# Nanobody variants against a DUF4286 domain-containing protein

The target, a DUF4286 domain-containing protein from the Microgenomates group: MKVLQWSMTIPNNKEQAFIKWFDEFAGPTLEGFGAKKHELHKVEDKQIIGRQTLEKNRFIERVYFEDSFNLPDYFTNVKNNSEAHKLSQSYEEIFGATDIELRILVSP

The starting nanobody: EVQLVESGGGLVQPGGSLRLSCAASGFDIFFAVQSWVRQAPGKGLEWIGRIISRININYNPSLKSLVTISRDNSKNTLYLQMNSLRAEDTATYYCATYSYDDDDPTKDYWGQGTTVTVSS

The predicted pose of the binder on its target:
């Protein structure tokens, strides 16, 4: 599995709308672009091990693809598809996401 | 300011077809969940269906063979196509919307409705 992992901070007043939007719209739409699975997790504010951070309302999104999936083509398709592009912009423009990070996770 | 204006109602013969429109202003329907609801004279509200996205549309099971919900994001307009109309489809038809761009995503906006009369 190839995994696109986004992490981001969502303002308190947008959290409910963000979760609802992800479950109803964003997640299903991402699967329509070839993802096998999508997940959204809220990070608990309390650090169990390690230094306590000041960040609050942190979320992790994971989108799963088969190992044979062409990620460069996926990114090109998102860039050139107006619906996909508008979806990707929604995190910041509608939900006020900040400190957005993207990592690609692969099986070792 | 959020506005929803239904149109396309009128008198139609049994077995006929009709397309209703709901023009939205003050928000982008791309960021909204929109529903069609109807109310027959002297009856309660009946949910017809909702559209979340192009690929995520839900229908009332009892109506799904008779109706199609669609929207055109470039025109900011929701549609309801109705076929094989019967007298019991006589009702006022409303579009209802909630937006993810609203701080309160449980707040619904309603149009004024458009009336469909199915009669010989």
């Amino acid at each position: 599995m190839k995994v696109l992992q986004w992490s981001m901070t969502i303002p308190n007043n947008k959290e409910q709308a963000f979760i609802k939007w992800f479950d109803e719209f964003a997640g299903p739409t991402l699967e329509g672009f070839g993802a096998k699975k999508h997940e959204l997790h809220k990070v608990e504010d309390k650090q169990i091990i390690g230094r306590q951070t000041l960040e609050k309302n942190r979320f992790i999104e994971r989108v799963y693809f088969e190992d044979s999936f062409n990620l460069p083509d996926y990114f090109t398709n998102v860039k050139n598809n107006s619906e996909a592009h508008k979806l990707s912009q929604s995190y910041e423009e509608i939900f006020g996401a900040t400190d957005i990070e993207l990592r690609i996770l692969v099986s070792p | 300011e959020v506005q929803l204006v239904e149109s396309g109602g009128g008198l139609v013969q049994p077995g006929g077809s009709l397309r209703l429109s709901c023009a939205a202003s003050g928000f982008d329907i791309f960021f909204a969940v929109q529903s069609w609801v109807r109310q027959a004279p002297g009856k309660g509200l009946e949910w017809i269906g909702r559209i979340i996205s192009r690929i995520n549309i839900n229908y009332n099971p009892s109506l799904k063979s008779l109706v199609t919900i669609s929207r055109d994001n470039s025109k900011n307009t929701l549609y309801l196509q109705m076929n094989s109309l019967r007298a019991e489809d006589t009702a006022t038809y409303y579009c209802a919307t909630y937006s993810y761009d609203d701080d309160d995503p449980t707040k619904d906006y309603w149009g004024q409705g458009t009336t469909v009369t199915v009669s010989s």

The site was helical, formed by target residues from Asn13 to Phe25 and from Glu83 to Phe95, and it mixed charged side chains with aromatic and aliphatic ones. Numbering is sequential along each chain rather than by an antibody scheme. All structures and binding effects here were computed, not measured. Each mutant was compared with the parent sequence, the best design at that point.

## Mutant 1: Ser53Ile/Pro105Gln

These edits changed Ser53 in CDR2 and Pro105 in CDR3. The starting nanobody could not be placed reliably on the target, so neither had assignable contacts. With both edits, the modelled complex seemed more loosely bound. It too lacked a dependable pose, and the two effects could not be separated.

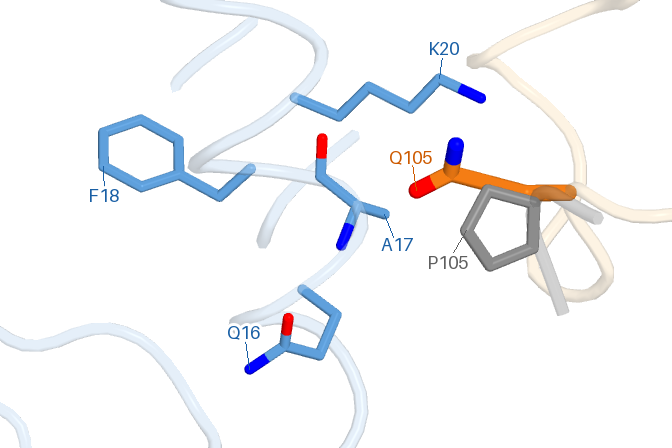
Pro105Gln, with the old side chain in gray, the new one in orange, and target Gln16, Ala17, Phe18 and Lys20 in blue. In every panel, a dashed line is a polar contact in that particular model; the text follows the consensus of the predictions, so the two can differ.

## Mutant 2: Phe30Asp

Phe30 in CDR1, its partners unknown, traded its ring for a short carboxylate. For this variant, predicted binding deteriorated. The loss of hydrophobic surface may have mattered, but the placement stayed uncertain.

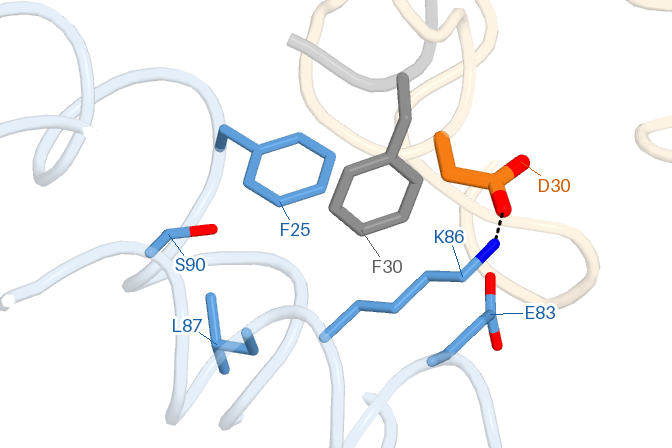
Phe30Asp beside target Phe25, Glu83, Lys86, Leu87 and Ser90.

## Mutant 3: Tyr98Gly/Asp103Ser

This pair removed a ring and a negative charge from CDR3, whose contacts were undefined. The change decreased the nanobody's computed affinity. No convincing binding mode emerged to show which edit was responsible.

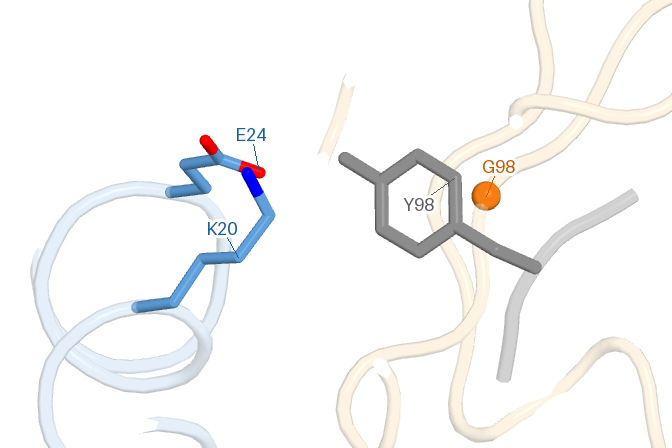
Tyr98Gly with target Lys20 and Glu24.

## Mutant 4: Asp101Ile

Asp101 in CDR3, also without known partners, became a branched hydrophobic residue. In predicted binding, this was a step backward from the parent sequence. The pose remained unresolved and offered no explanation.

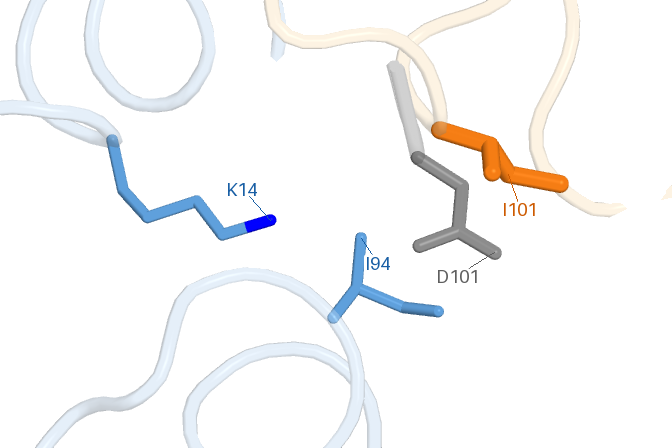
Asp101Ile near target Lys14 and Ile94.

## Mutant 5: Tyr98Arg

In the same unplaced parent sequence, CDR3 Tyr98 gave way to a flexible, positively charged side chain. With Tyr98Arg, the modelled complex appeared less tightly bound. There were no trustworthy contacts to interpret.

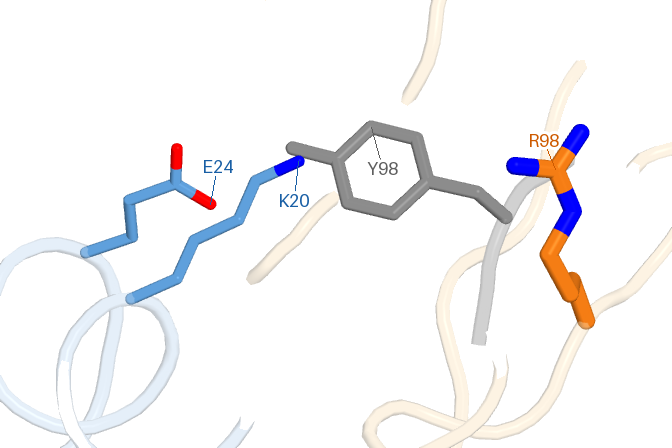
Tyr98Arg alongside target Lys20 and Glu24.

## Mutant 6: Ile52Asp

Ile52 in CDR2, with no contacts established, was replaced by an acid. Binding to the target was predicted to worsen. A preference for a nonpolar residue was plausible, though this mutant could not be positioned either.

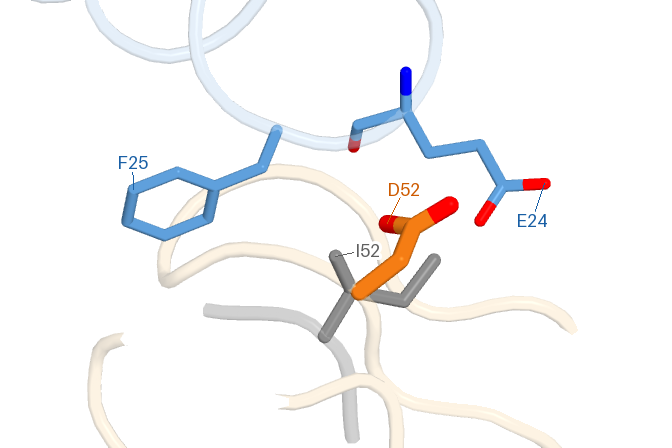
Ile52Asp with target Glu24 and Phe25.

## Mutant 7: Phe31Tyr

This edit added a hydroxyl to CDR1 Phe31, whose surroundings were likewise uncertain. The change increased predicted affinity, and the mutant became the parent sequence.

A credible pose now appeared, with Tyr31 resting against target Lys86 and Ile94. Tyrosine may have suited this partly polar spot because it offers a ring for packing and a tip that tolerates water.

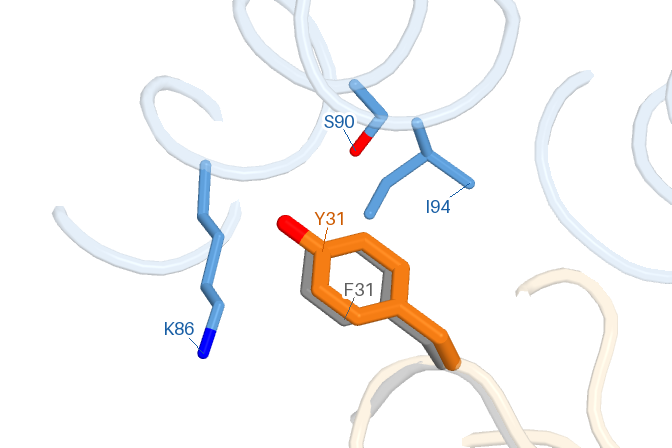
Phe31Tyr among target Lys86, Ser90 and Ile94.

## Mutant 8: Asp101Glu

Asp101 in CDR3, which now lay against target Ile94, was lengthened by a methylene. In predicted binding, this was a large improvement over the parent sequence, and Glu101 was carried forward with Tyr31.

Glu101 only grazed target Lys14 and Ile94, but binder Tyr31 gained a hydrogen bond to target Ser90. The benefit may therefore have been indirect, with the longer acid moving its charge off a hydrophobic surface and letting the loops settle. Isoleucine had fared poorly here in the starting background, so simply removing the charge did not appear sufficient.

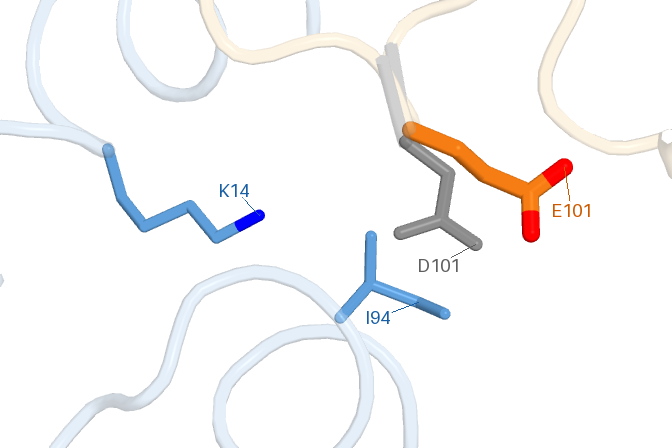
Asp101Glu near target Lys14 and Ile94.

## Mutant 9: Ile52Thr

Ile52 in CDR2, packed against target Glu24 and Phe25, became the smaller, more polar threonine. With this edit, the modelled complex seemed far more loosely bound. The nanobody no longer had a well-defined position. Because threonine retains the beta branch, nonpolar bulk was probably what counted, consistent with the earlier aspartate.

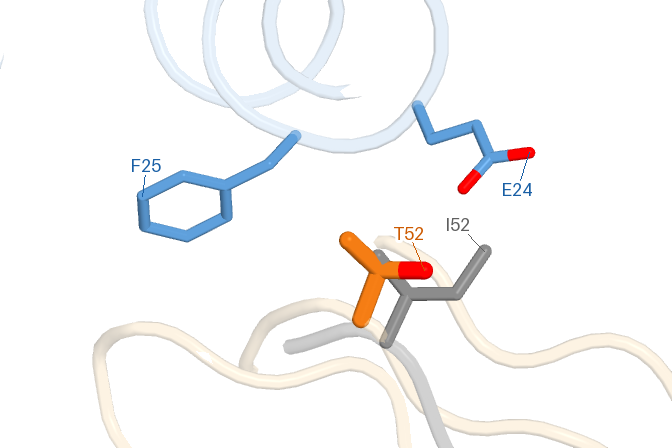
Ile52Thr beside target Glu24 and Phe25.

## Mutant 10: Phe30Trp/Thr106Asp

Phe30 in CDR1 sat against target Phe25, Glu83 and Lys86, while Thr106 in CDR3 just brushed target Gln16. For the Phe30Trp/Thr106Asp variant, predicted binding improved, and both edits joined the parent sequence.

Trp30 kept the old ring's partners and also reached target Leu87. Asp106 formed a salt bridge with target Lys20, which also gained a hydrogen bond to the backbone of binder Pro105. Meanwhile, binder Asn56 lost its hydrogen bond to the backbone of target Glu24. The broader ring, the charge pair or both could have supplied the gain.

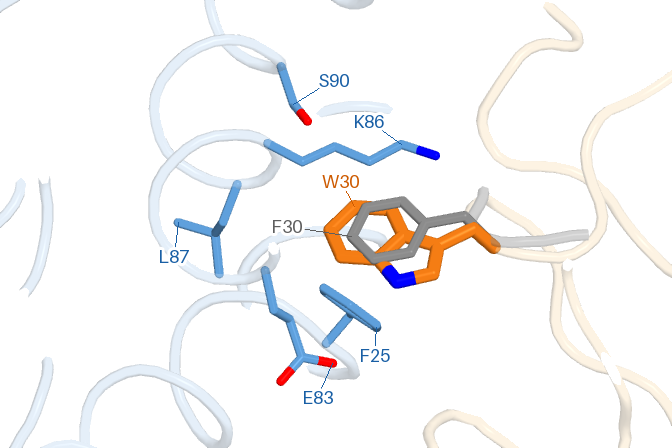
Phe30Trp with target Phe25, Glu83, Lys86, Leu87 and Ser90.

## Mutant 11: Trp30Asp/Tyr100Asp

Aspartate replaced both Trp30, with the packing just described, and CDR3 Tyr100, which lay against target Lys20, Trp21 and Phe95 and hydrogen-bonded to Glu24. The change sharply decreased computed affinity, and no reliable pose survived. Short acids were probably poor substitutes for rings on these largely hydrophobic surfaces, although each edit's share was unknown.

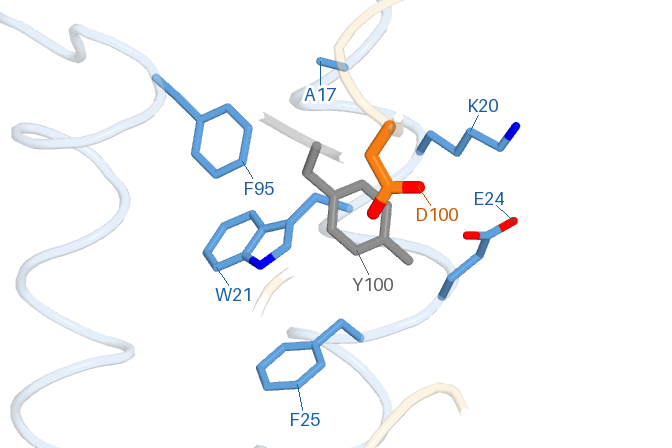
Tyr100Asp, laid onto the parent sequence's pose, with target Lys20, Trp21, Glu24 and Phe95 among the surrounding residues.

## Mutant 12: Tyr98Arg

This edit recurred in a background where CDR3 Tyr98 leaned on target Lys20 and hydrogen-bonded to Glu24. In predicted binding, it was a long step backward from the parent sequence.

Arg98 made no persistent contact with the target. Binder Pro105 lost its backbone hydrogen bond to target Lys20, while binder Asn56 regained its bond to the Glu24 backbone. Arginine could in principle have paired with Glu24, but repulsion from Lys20 and loss of the ring may have outweighed that opportunity.

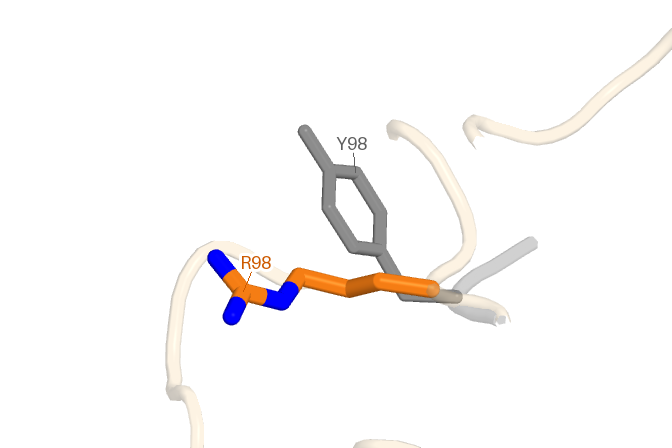
Tyr98Arg, with the old binder laid onto the new pose and no target residue near enough to draw.

## Mutant 13: Asp102Glu

Asp102 in CDR3, in only glancing contact with target Ala17, became the longer acid. With Asp102Glu, the modelled complex seemed more loosely bound. Glu102 touched Ala17 just as lightly, and binder Glu101 gained a backbone hydrogen bond to target Lys14, so the contacts did not explain the decline.

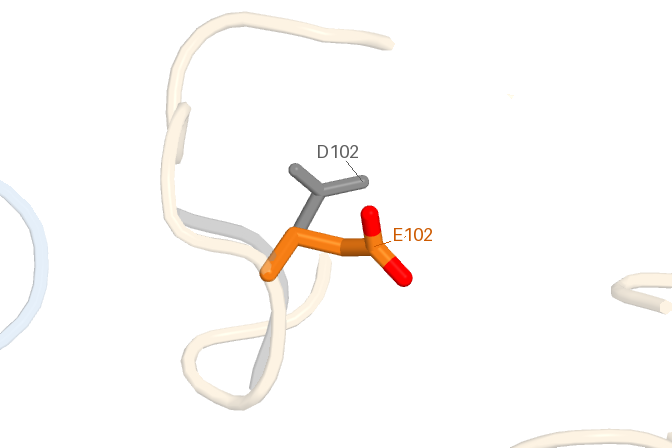
Asp102Glu, with no target residue close enough to be shown.

## Mutant 14: Ile52Lys

A long, charged side chain replaced CDR2 Ile52 where it met target Glu24 and Phe25. For this variant, predicted binding deteriorated greatly. Lys52 only skimmed those residues and formed no salt bridge with Glu24. Together with aspartate and threonine, it suggested that this position depended on snug hydrophobic packing.

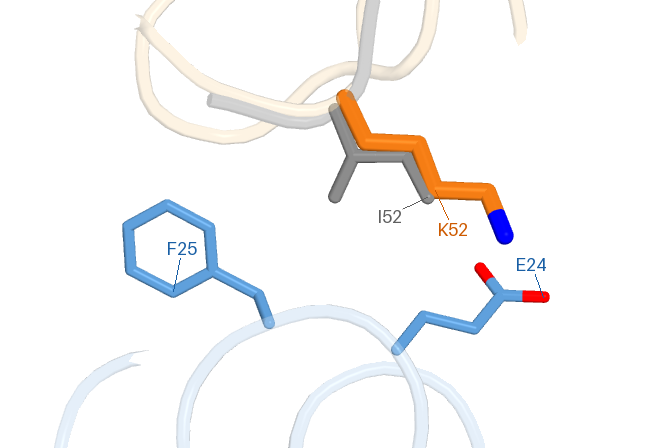
Ile52Lys next to target Glu24 and Phe25.

## Mutant 15: Arg54Gly/Tyr100Ala

Arg54 in CDR2 formed a salt bridge with target Glu83, and Tyr100 in CDR3 engaged target Lys20, Trp21, Glu24 and Phe95. Truncating both greatly reduced the expected affinity. The binding mode became uncertain, presumably through loss of the salt bridge, the tyrosine's contacts or both.

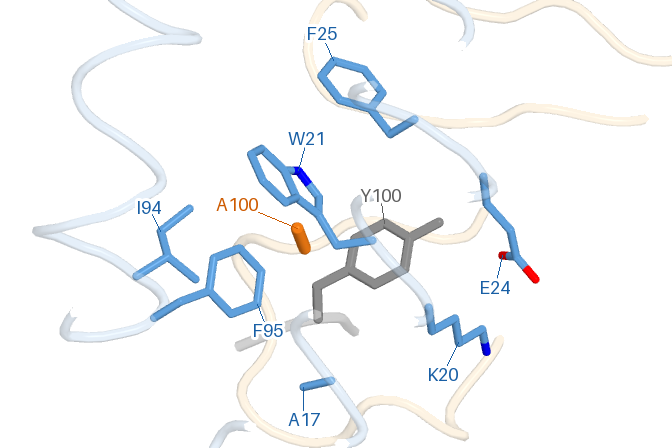
Tyr100Ala amid target residues including Lys20, Trp21, Glu24 and Phe95.

## Mutant 16: Tyr100Arg

Here Tyr100 alone changed, exchanging the phenol that contacted target Lys20, Trp21, Glu24 and Phe95 for a guanidinium group. In predicted binding, this was a major step backward from the parent sequence. The nanobody could no longer be placed with confidence. Size alone apparently could not replace the ring and its hydroxyl, and a positive charge beside Lys20 may have added to the cost.

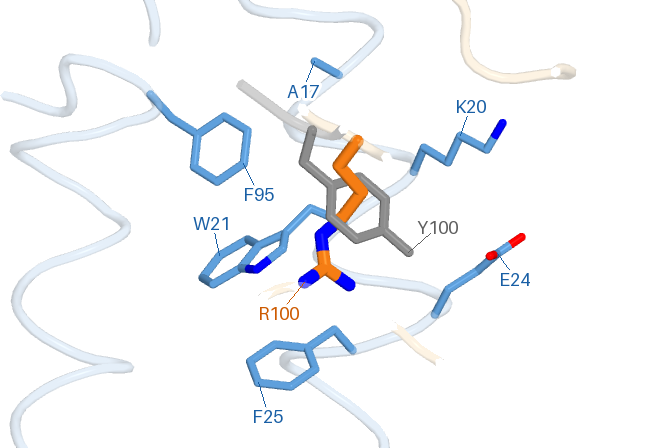
Tyr100Arg with target Ala17, Lys20, Trp21, Glu24, Phe25 and Phe95.

## The best design: Phe30Trp/Phe31Tyr/Asp101Glu/Thr106Asp

The top-ranked sequence was that of mutant 10: EVQLVESGGGLVQPGGSLRLSCAASGFDIWYAVQSWVRQAPGKGLEWIGRIISRININYNPSLKSLVTISRDNSKNTLYLQMNSLRAEDTATYYCATYSYEDDDPDKDYWGQGTTVTVSS

Its predicted binding was far better than that of the start, and its interface was modelled with moderate confidence.

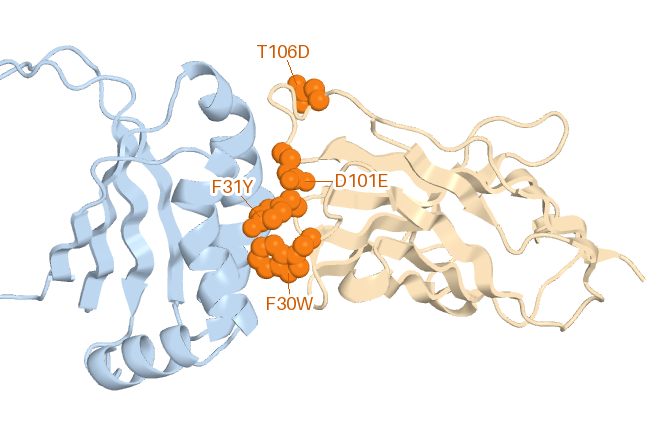
The final complex, with the target in pale blue, the binder in pale orange and the side chains that differ from the start as orange spheres.

## What this target wants from a binder

The predictions favored an aromatic core. In CDR1, Trp30 covered target Phe25, Glu83, Lys86 and Leu87, and tyrosine outranked phenylalanine at position 31, where it could hydrogen-bond to target Ser90. In CDR3, Tyr98 and Tyr100 both packed against target Lys20 and hydrogen-bonded to Glu24, with Tyr100 also reaching Trp21 and Phe95. In CDR2, position 52 did best as a hydrophobic isoleucine against target Glu24 and Phe25.

Around that core, the favored model paired opposite charges: binder Asp28, Arg54, Asp103 and Asp106 met target Lys86, Glu83, Lys14 and Lys20, respectively, although none of these pairs was tested alone. Acid length also mattered, with glutamate preferred at binder position 101 and aspartate at 102.

The predictions argued against aspartate at binder position 30, polar or charged residues at 52, and arginine at 98 or 100. Near target Glu24, they consistently favored keeping the packing side chains over offering a positive charge.